A binder at this site on the gamma-glutamylcyclotransferase AIG2-like domain-containing protein from Desulfovibrio faces a mixed surface. Leucines and aromatic rings lie on β-strands among charged side chains, beside a partly nonpolar loop. The problem is to cover the greasy parts without leaving polar groups buried and unpaired.

Target: MMREPLLKVYGHVYPISDAFYADLDAACADALADDADEPVLCREGDMARVSFEGVYFPVDDVLAALARHLRPEHQGKLDVLDLENWRLTRHLFDQGRIRSSSAPLNNVLDYSGH

Starting minibinder, 84 residues: SELEKQGAKELLTVVEFAMEADPSEYDAYIEFYVKASEKAGLVDKFESPYAEAYRNGPEIKDEEDYQALMQESKDSLESWLAAQ

Backbone model:
Amino acid sequence: MMREPLLKVYGHVYPISDAFYADLDAACADALADDADEPVLCREGDMARVSFEGVYFPVDDVLAALARHLRPEHQGKLDVLDLENWRLTRHLFDQGRIRSSSAPLNNVLDYSGH
Amino acid sequence: SELEKQGAKELLTVVEFAMEADPSEYDAYIEFYVKASEKAGLVDKFESPYAEAYRNGPEIKDEEDYQALMQESKDSLESWLAAQ
């Protein structure tokens, strides 16, 4: 258990602009990644990519930044794999909107996780 | 048992999410599936070839390999559930 990340967040958005990237970068600022030398947010050409493994990621701030900038031409997603609460969440970017769905494991872990 | 059936249904949903993962996420979804199945006490009952590949070495080499193994996991879960 010692080195196991509790939260993993992966995503991308395309296309990216300087203003969009700057807002995402600010939203990611409070992330507490296990490896401080690994960037949480990277720009790969016209795509921004989120790659996080650690204890805390500011999902709500990132979604708010996305909501301010997303237009119908944008594509991408943000996946949140929560090993503390045993929940998968996918935030899909579609038609300028964020559509979210979750796969909770609460019932299994309530009975077998002790 | 009913706990195992609920665990298998939740793992089925995990597999369905994993089938739409990007290549950079394959290892993370494999890890999540394997750890969730261990936590639920199901790993010994219907371990998929995918979970075994994760534990025993060969990396998933392309999307076709990944999708095939995720489909085998889905089929195994569905077959186990149907037999309960």

All structures and changes in binding described here are computed, not measured. Each trial mutates the incumbent, the best binder so far, and is compared with it.

## Trial 1: A28N, K35E

In binder helix 2, Ala28 rests on target Tyr10, while Lys35 pairs with target Glu4 and touches Trp86. It seems that A28N with K35E is unfavorable to predicted binding. Asn28 gains hydrogen bonds to target Lys8, Tyr10 and Glu53, but Glu35 loses the salt bridge, which may outweigh them.

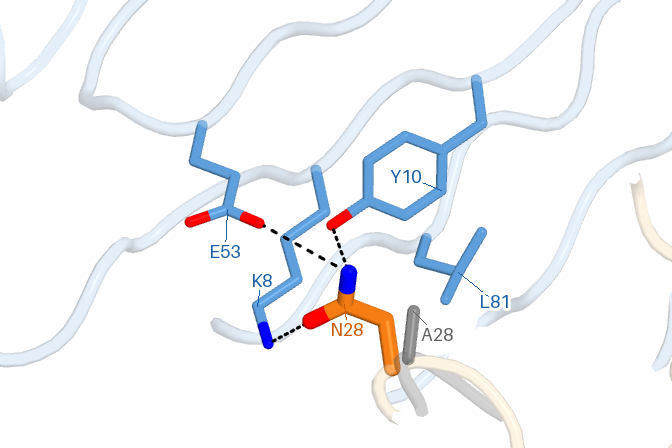
A28N with target Lys8, Tyr10 and Glu53, showing the old side chain in gray, the new in orange and target residues in blue. Only one of the repeated predictions is pictured each time, with dashes for its possible hydrogen bonds; the description keeps to bonds found in a majority of the models.

## Trial 2: F17M, E31D

Phe17, in binder helix 1, covers target Leu88, Arg90, Ser101 and Ser102; Glu31, in helix 2, pairs with target Lys8. Scoring of F17M with E31D places predicted binding about level with the incumbent, which stays. Met17 gives up the serines but retains Leu88 and Arg90, and Asp31 keeps the salt bridge, apparently preserving what matters.

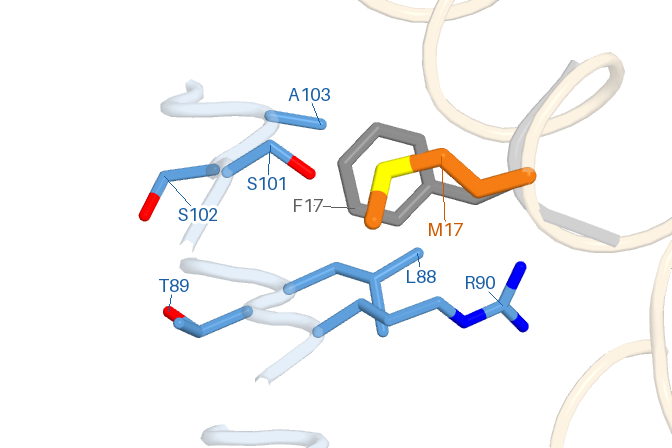
F17M with target Leu88, Arg90, Ser101 and Ser102.

## Trial 3: E25K, K39F

In helix 2, binder Glu25 touches target Tyr10 and pairs with Lys77, while binder Lys39 grazes target Trp86, Ser112 and Gly113. The prediction for E25K with K39F is strongly affinity-reducing. No reliable bound arrangement emerges. Repulsion between Lys25 and target Lys77 is plausible, though Phe39 may contribute.

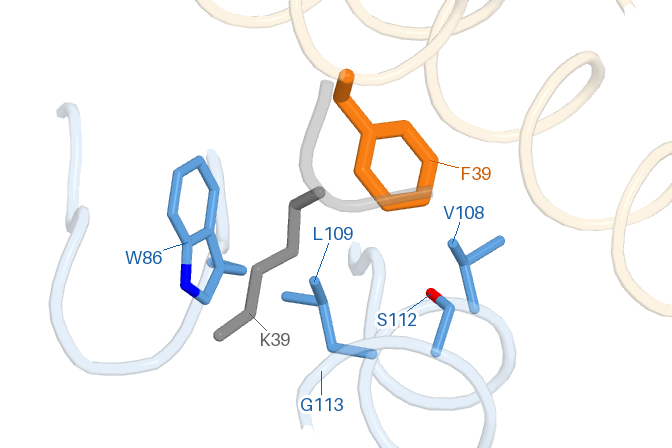
K39F, overlaid on the earlier pose, with target Trp86, Ser112 and Gly113.

## Trial 4: L11H, F32Y

Binder Leu11, in helix 1, brushes target Leu105; Phe32, in helix 2, sits among target Leu81, Leu83, Trp86, Arg87 and Leu88. L11H with F32Y appears to weaken modelled binding. His11 now rests on Leu105 and Tyr32 adds hydrogen bonds to the target backbone, but binder Asp22 loses its bond to target His12. Burying polar groups among leucines may cost more than it returns.

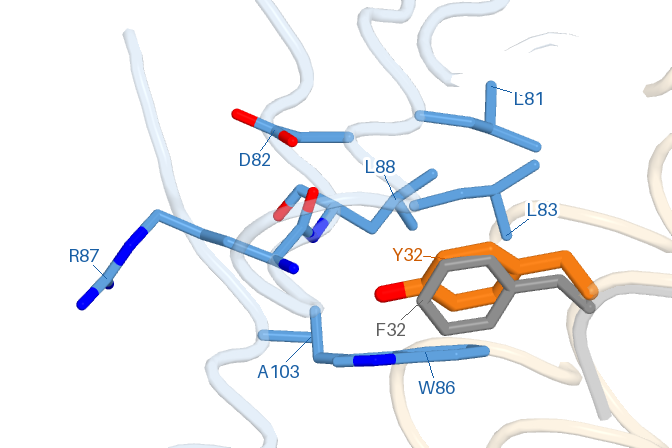
F32Y with target Leu81, Leu83, Trp86, Arg87 and Leu88.

## Trial 5: F17W, E20I

Binder Phe17 lies against target Arg90, which also forms a salt bridge with binder Glu20. Scoring puts the expected binding of F17W with E20I far below the incumbent's. The variant cannot be placed with confidence. Isoleucine cannot form the salt bridge, and tryptophan may be too bulky.

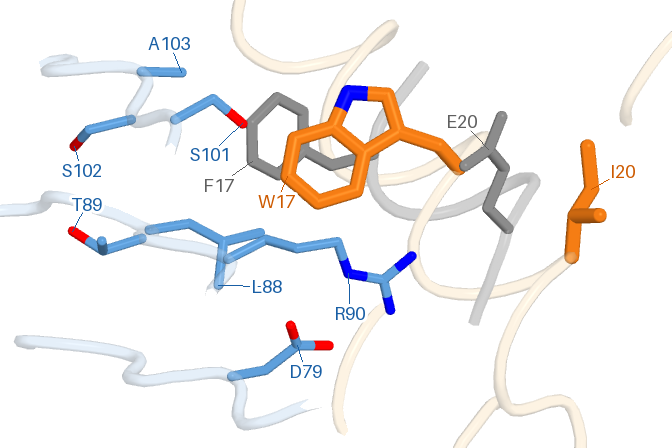
F17W and E20I with target Leu88, Arg90 and Ser101.

## Trial 6: V14I, F17S

In helix 1, binder Val14 just reaches target Leu88, which binder Phe17 covers. V14I with F17S is predicted to be affinity-reducing. The new contacts are uncertain, but serine is probably too small and polar to replace the ring.

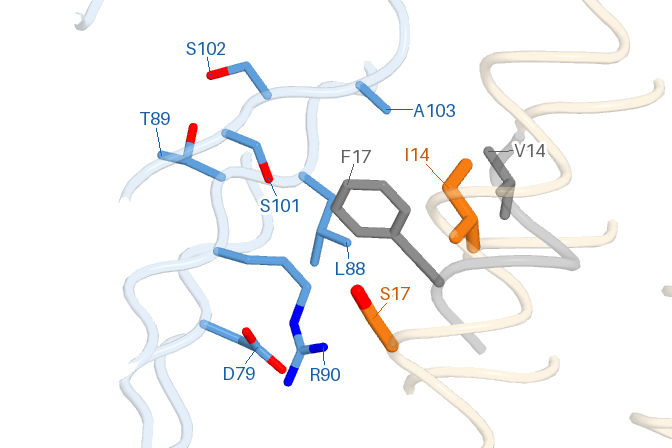
F17S and V14I with target Leu88, Thr89 and Arg90.

## Trial 7: A28L, Y29H

Binder Ala28 touches target Tyr10; its neighbor Tyr29 hydrogen-bonds to target Asp79 and Arg90 and lies over Leu81 and Leu88. A28L with Y29H seems highly unfavorable to computed binding, leaving no trustworthy pose. Histidine may fall short of tyrosine's partners, or leucine may crowd Tyr10.

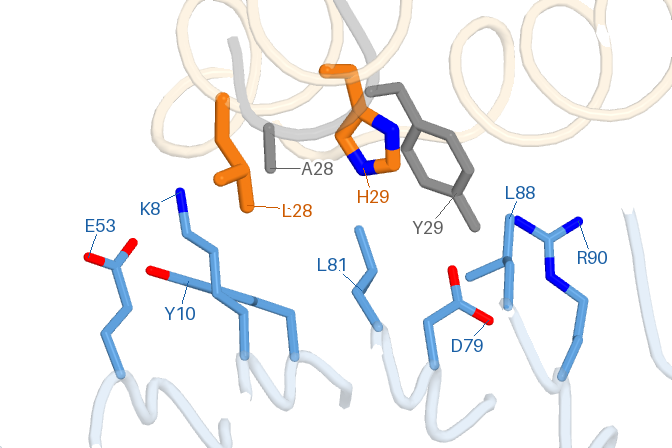
Y29H and A28L with target Tyr10, Asp79, Leu81 and Arg90.

## Trial 8: F17T, A28D

Binder Phe17 covers the target strand at Leu88, and binder Ala28 meets target Tyr10. Scoring of F17T with A28D places predicted binding far below the incumbent's. The pose is unresolved. Threonine likely covers too little surface, and aspartate may bury a charge.

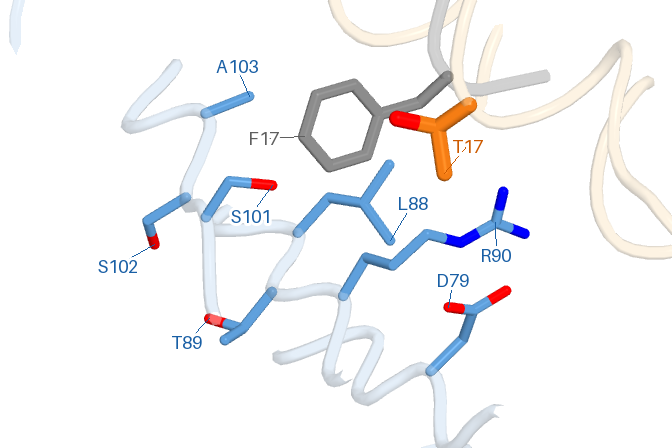
F17T with target Leu88, Arg90 and Ser102.

## Trial 9: Q6W, A40Q

Binder Gln6, in helix 1, has no consistent target contact; Ala40, in helix 2, touches target Val108. The forecast for Q6W with A40Q is sharply reduced affinity. Added bulk may obstruct docking, but without a dependable pose the cause remains open.

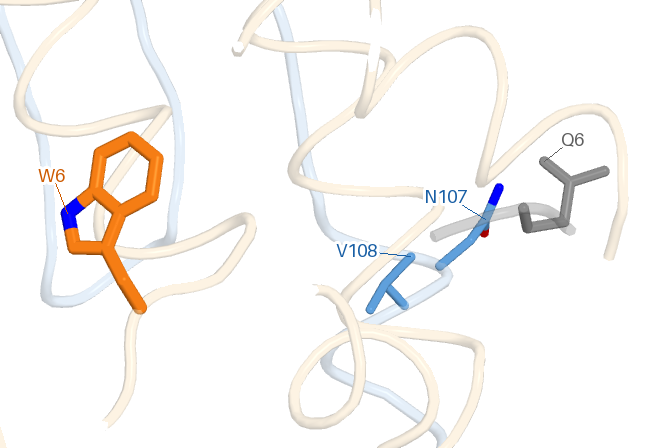
Q6W, overlaid on the earlier pose, with target Asn107 and Val108.

## Trial 10: L3F, S24E

Binder Leu3, early in helix 1, makes no lasting target contact, and Ser24, in helix 2, only skims target Arg49. It seems that L3F with S24E is highly favorable to predicted binding, and this variant becomes the incumbent.

Phe3 lies against target Asn107 and makes a backbone hydrogen bond with it, while Glu24 forms a salt bridge with Arg49. Binder Gln6 and Glu10 also engage Asn107, although binder Glu20 and Ala28 lose target Arg90 and Tyr10, respectively. Securing two separate edges of the site probably helps, but neither mutation can be credited alone.

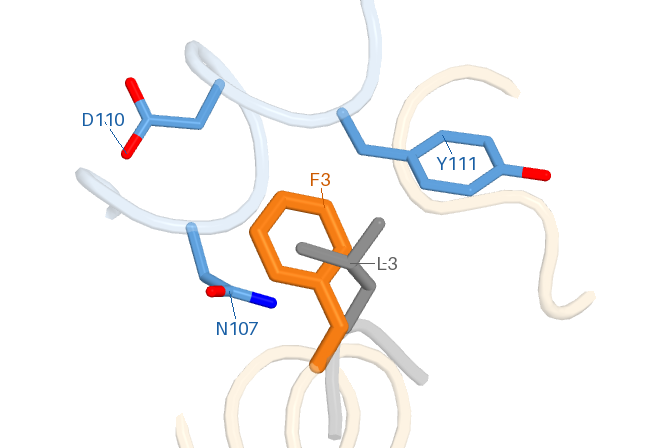
L3F with target Asn107, Asp110 and Tyr111.

## Trial 11: D62L, M70L

Neither Asp62, in a binder loop, nor Met70, in helix 4, regularly touches the target. Scoring of D62L with M70L places expected binding above the incumbent's, so both are carried forward. The leucines make no steady target contact either. Elsewhere, binder Phe17 gains target Thr89 and binder Ala28 regains target Tyr10, while other contacts lapse. These shifts do not clearly explain the gain; an effect on the binder's fold is possible.

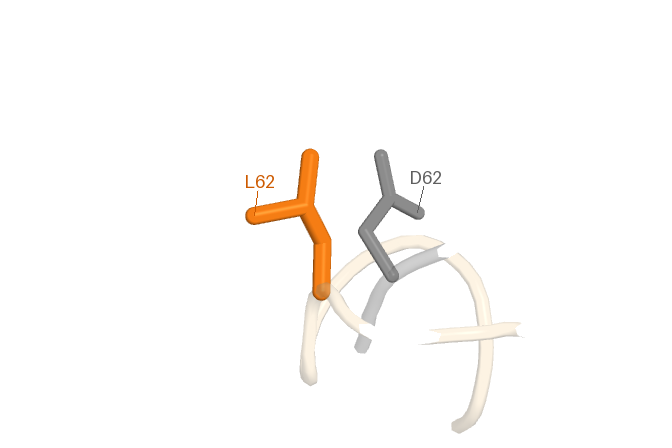
D62L, with no target residue near enough to draw.

## Trial 12: E25D, F32H

Binder Glu25 pairs with target Lys77, and binder Phe32 fills the leucine-rich patch, now including target Leu105. E25D with F32H is computed to be strongly affinity-reducing. No convincing complex results. Aspartate may not reach Lys77, and histidine is probably too polar for the patch.

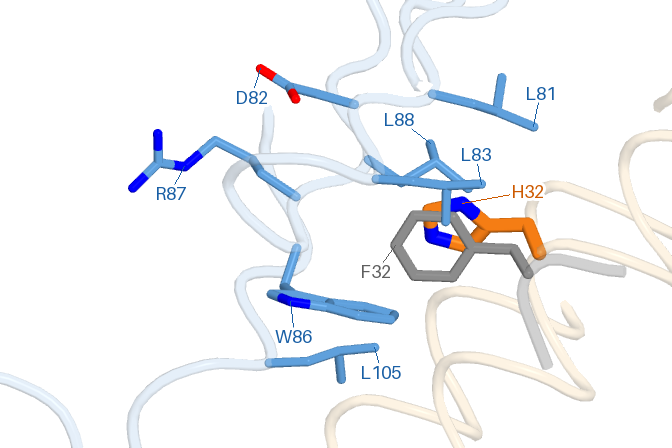
F32H with target Leu81, Leu83, Trp86 and Leu105.

## Trial 13: A40Q, S76A

Binder Ala40 now lightly touches target Val108 and Leu109; Ser76, in helix 4, has no stable target contact. A40Q with S76A appears unfavorable to predicted binding. Gln40 settles against Val108, while binder Phe3, Gln6 and Glu10 lose their hold on it. The longer side chain may displace helix 1 there.

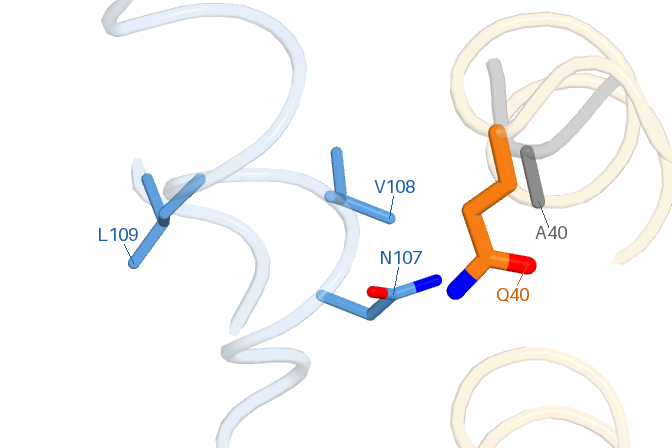
A40Q with target Asn107, Val108 and Leu109.

## Trial 14: A51D, E59S

Binder Ala51, in helix 3, and Glu59, in a loop, lack persistent target contacts. Scoring of A51D with E59S puts modelled binding below the incumbent's. Neither replacement engages the target. Binder Lys39 loses a hydrogen bond to the backbone of target Leu109, but the contacts do not explain why.

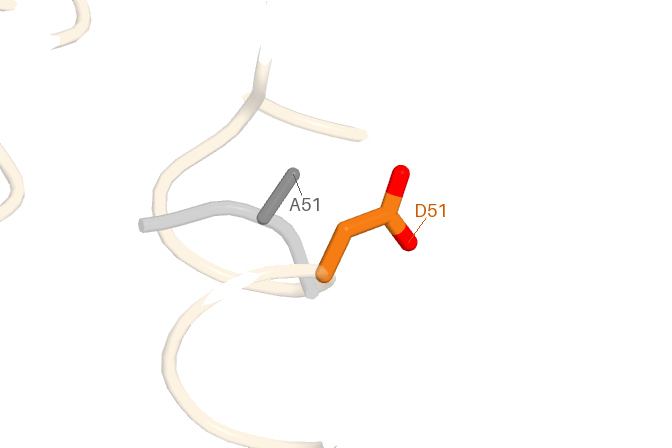
A51D, with no target residue within drawing range.

## Trial 15: E25N, A40D

Binder Glu25 touches target Tyr10 and Asp79 and pairs with Lys77; binder Ala40 grazes target Val108 and Leu109. The prediction for E25N with A40D is a large loss of affinity. Asn25 retains only Tyr10, Asp40 contacts Val108, and binder Glu10 releases target Asn107. These losses likely outweigh the restored salt bridge between binder Glu20 and target Arg90.

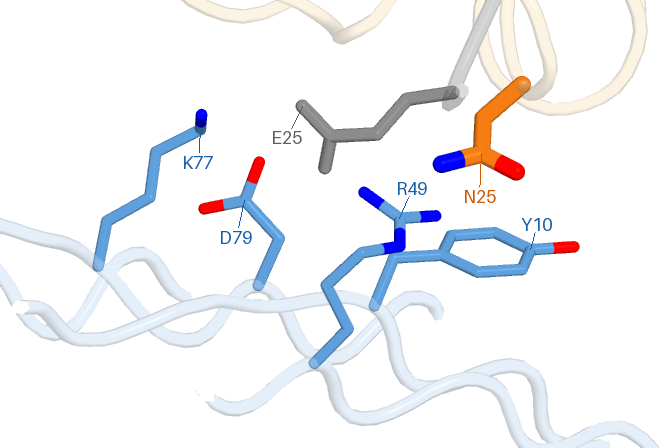
E25N with target Tyr10, Arg49, Lys77 and Asp79.

## Trial 16: E25Q, F32Y

Binder Glu25 holds target Lys77, and binder Phe32 nestles between target Trp86 and the leucines. E25Q with F32Y seems very unfavorable to computed binding. The binder adopts a different pose in which neither new residue keeps a target contact. Removing the charge and adding a hydroxyl may loosen two anchors at once.

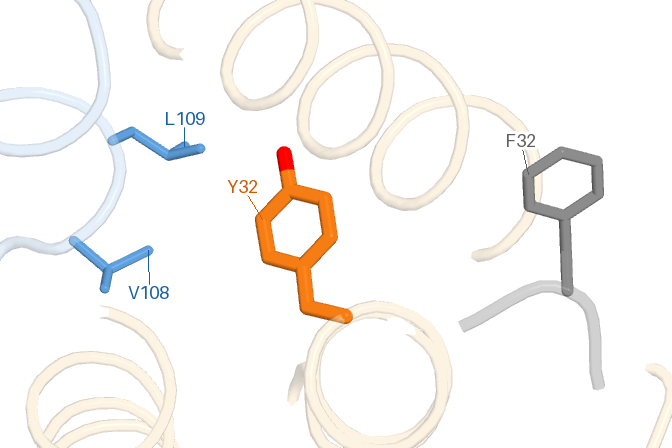
F32Y, with the old binder overlaid on the new pose, beside target Val108 and Leu109.

## Trial 17: E10N, E25D

Binder Glu10, in helix 1, hydrogen-bonds to the target backbone at Asn107, Val108 and Leu109, while binder Glu25 pairs with target Lys77. Scoring leaves the predicted binding of E10N with E25D far below the incumbent's. Asn10 touches only target Pro104, and Asp25 only target Tyr10. Aspartate keeps the charge yet loses the salt bridge, suggesting that reach matters.

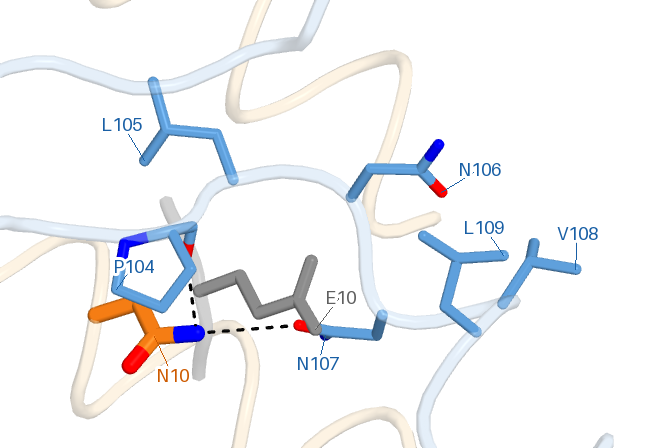
E10N with target Pro104, Asn107, Val108 and Leu109.

## Trial 18: F3Y, F32L

Binder Phe3 now rests on target Val108, and binder Phe32 occupies the nonpolar patch. F3Y with F32L is expected to be strongly affinity-reducing. Its placement is too uncertain to assign contacts. Leucine may underfill the patch, though the hydroxyl of Tyr3 could also interfere.

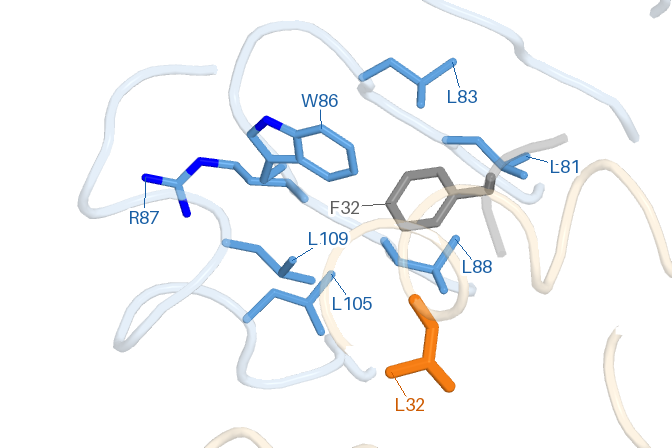
F32L, overlaid on the earlier pose, with target Leu81, Trp86, Leu88 and Leu105.

## What the predictions favor

The best design comes from trial 11 and carries L3F, S24E, D62L and M70L. Its predicted binding is far better than the starting design's, and its interface is modelled with confidence.

Final design: SEFEKQGAKELLTVVEFAMEADPEEYDAYIEFYVKASEKAGLVDKFESPYAEAYRNGPEIKLEEDYQALLQESKDSLESWLAAQ

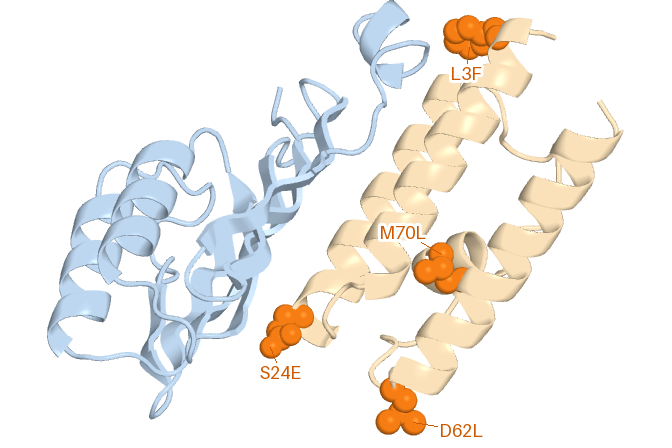
The final complex, with the target pale blue, the binder pale orange and side chains that differ from the start as orange spheres.

Because mutations come in pairs, preferences at single positions are inferences. At the center, the predictions favor binder Phe32 among the target's leucines and Trp86, binder Tyr29 bonding to target Asp79 and Arg90, and a sizeable nonpolar residue at binder position 17, either phenylalanine or methionine.

Around this core they favor glutamates: binder Glu10 for the target backbone from Asn107 to Leu109, Glu24 for target Arg49, and Glu25 for target Lys77. Binder Phe3 and a small residue at position 40 suit the region around target Val108. The binder's leucines at 62 and 70 appear to help indirectly.

The predictions discourage shortening Glu10 or Glu25, neutralizing or reversing Glu25, replacing Phe32, enlarging Ala40, and placing small polar residues at position 17. Extra hydrogen bonds alone do not ensure better predicted binding, particularly when a salt bridge is lost or polarity enters the nonpolar core.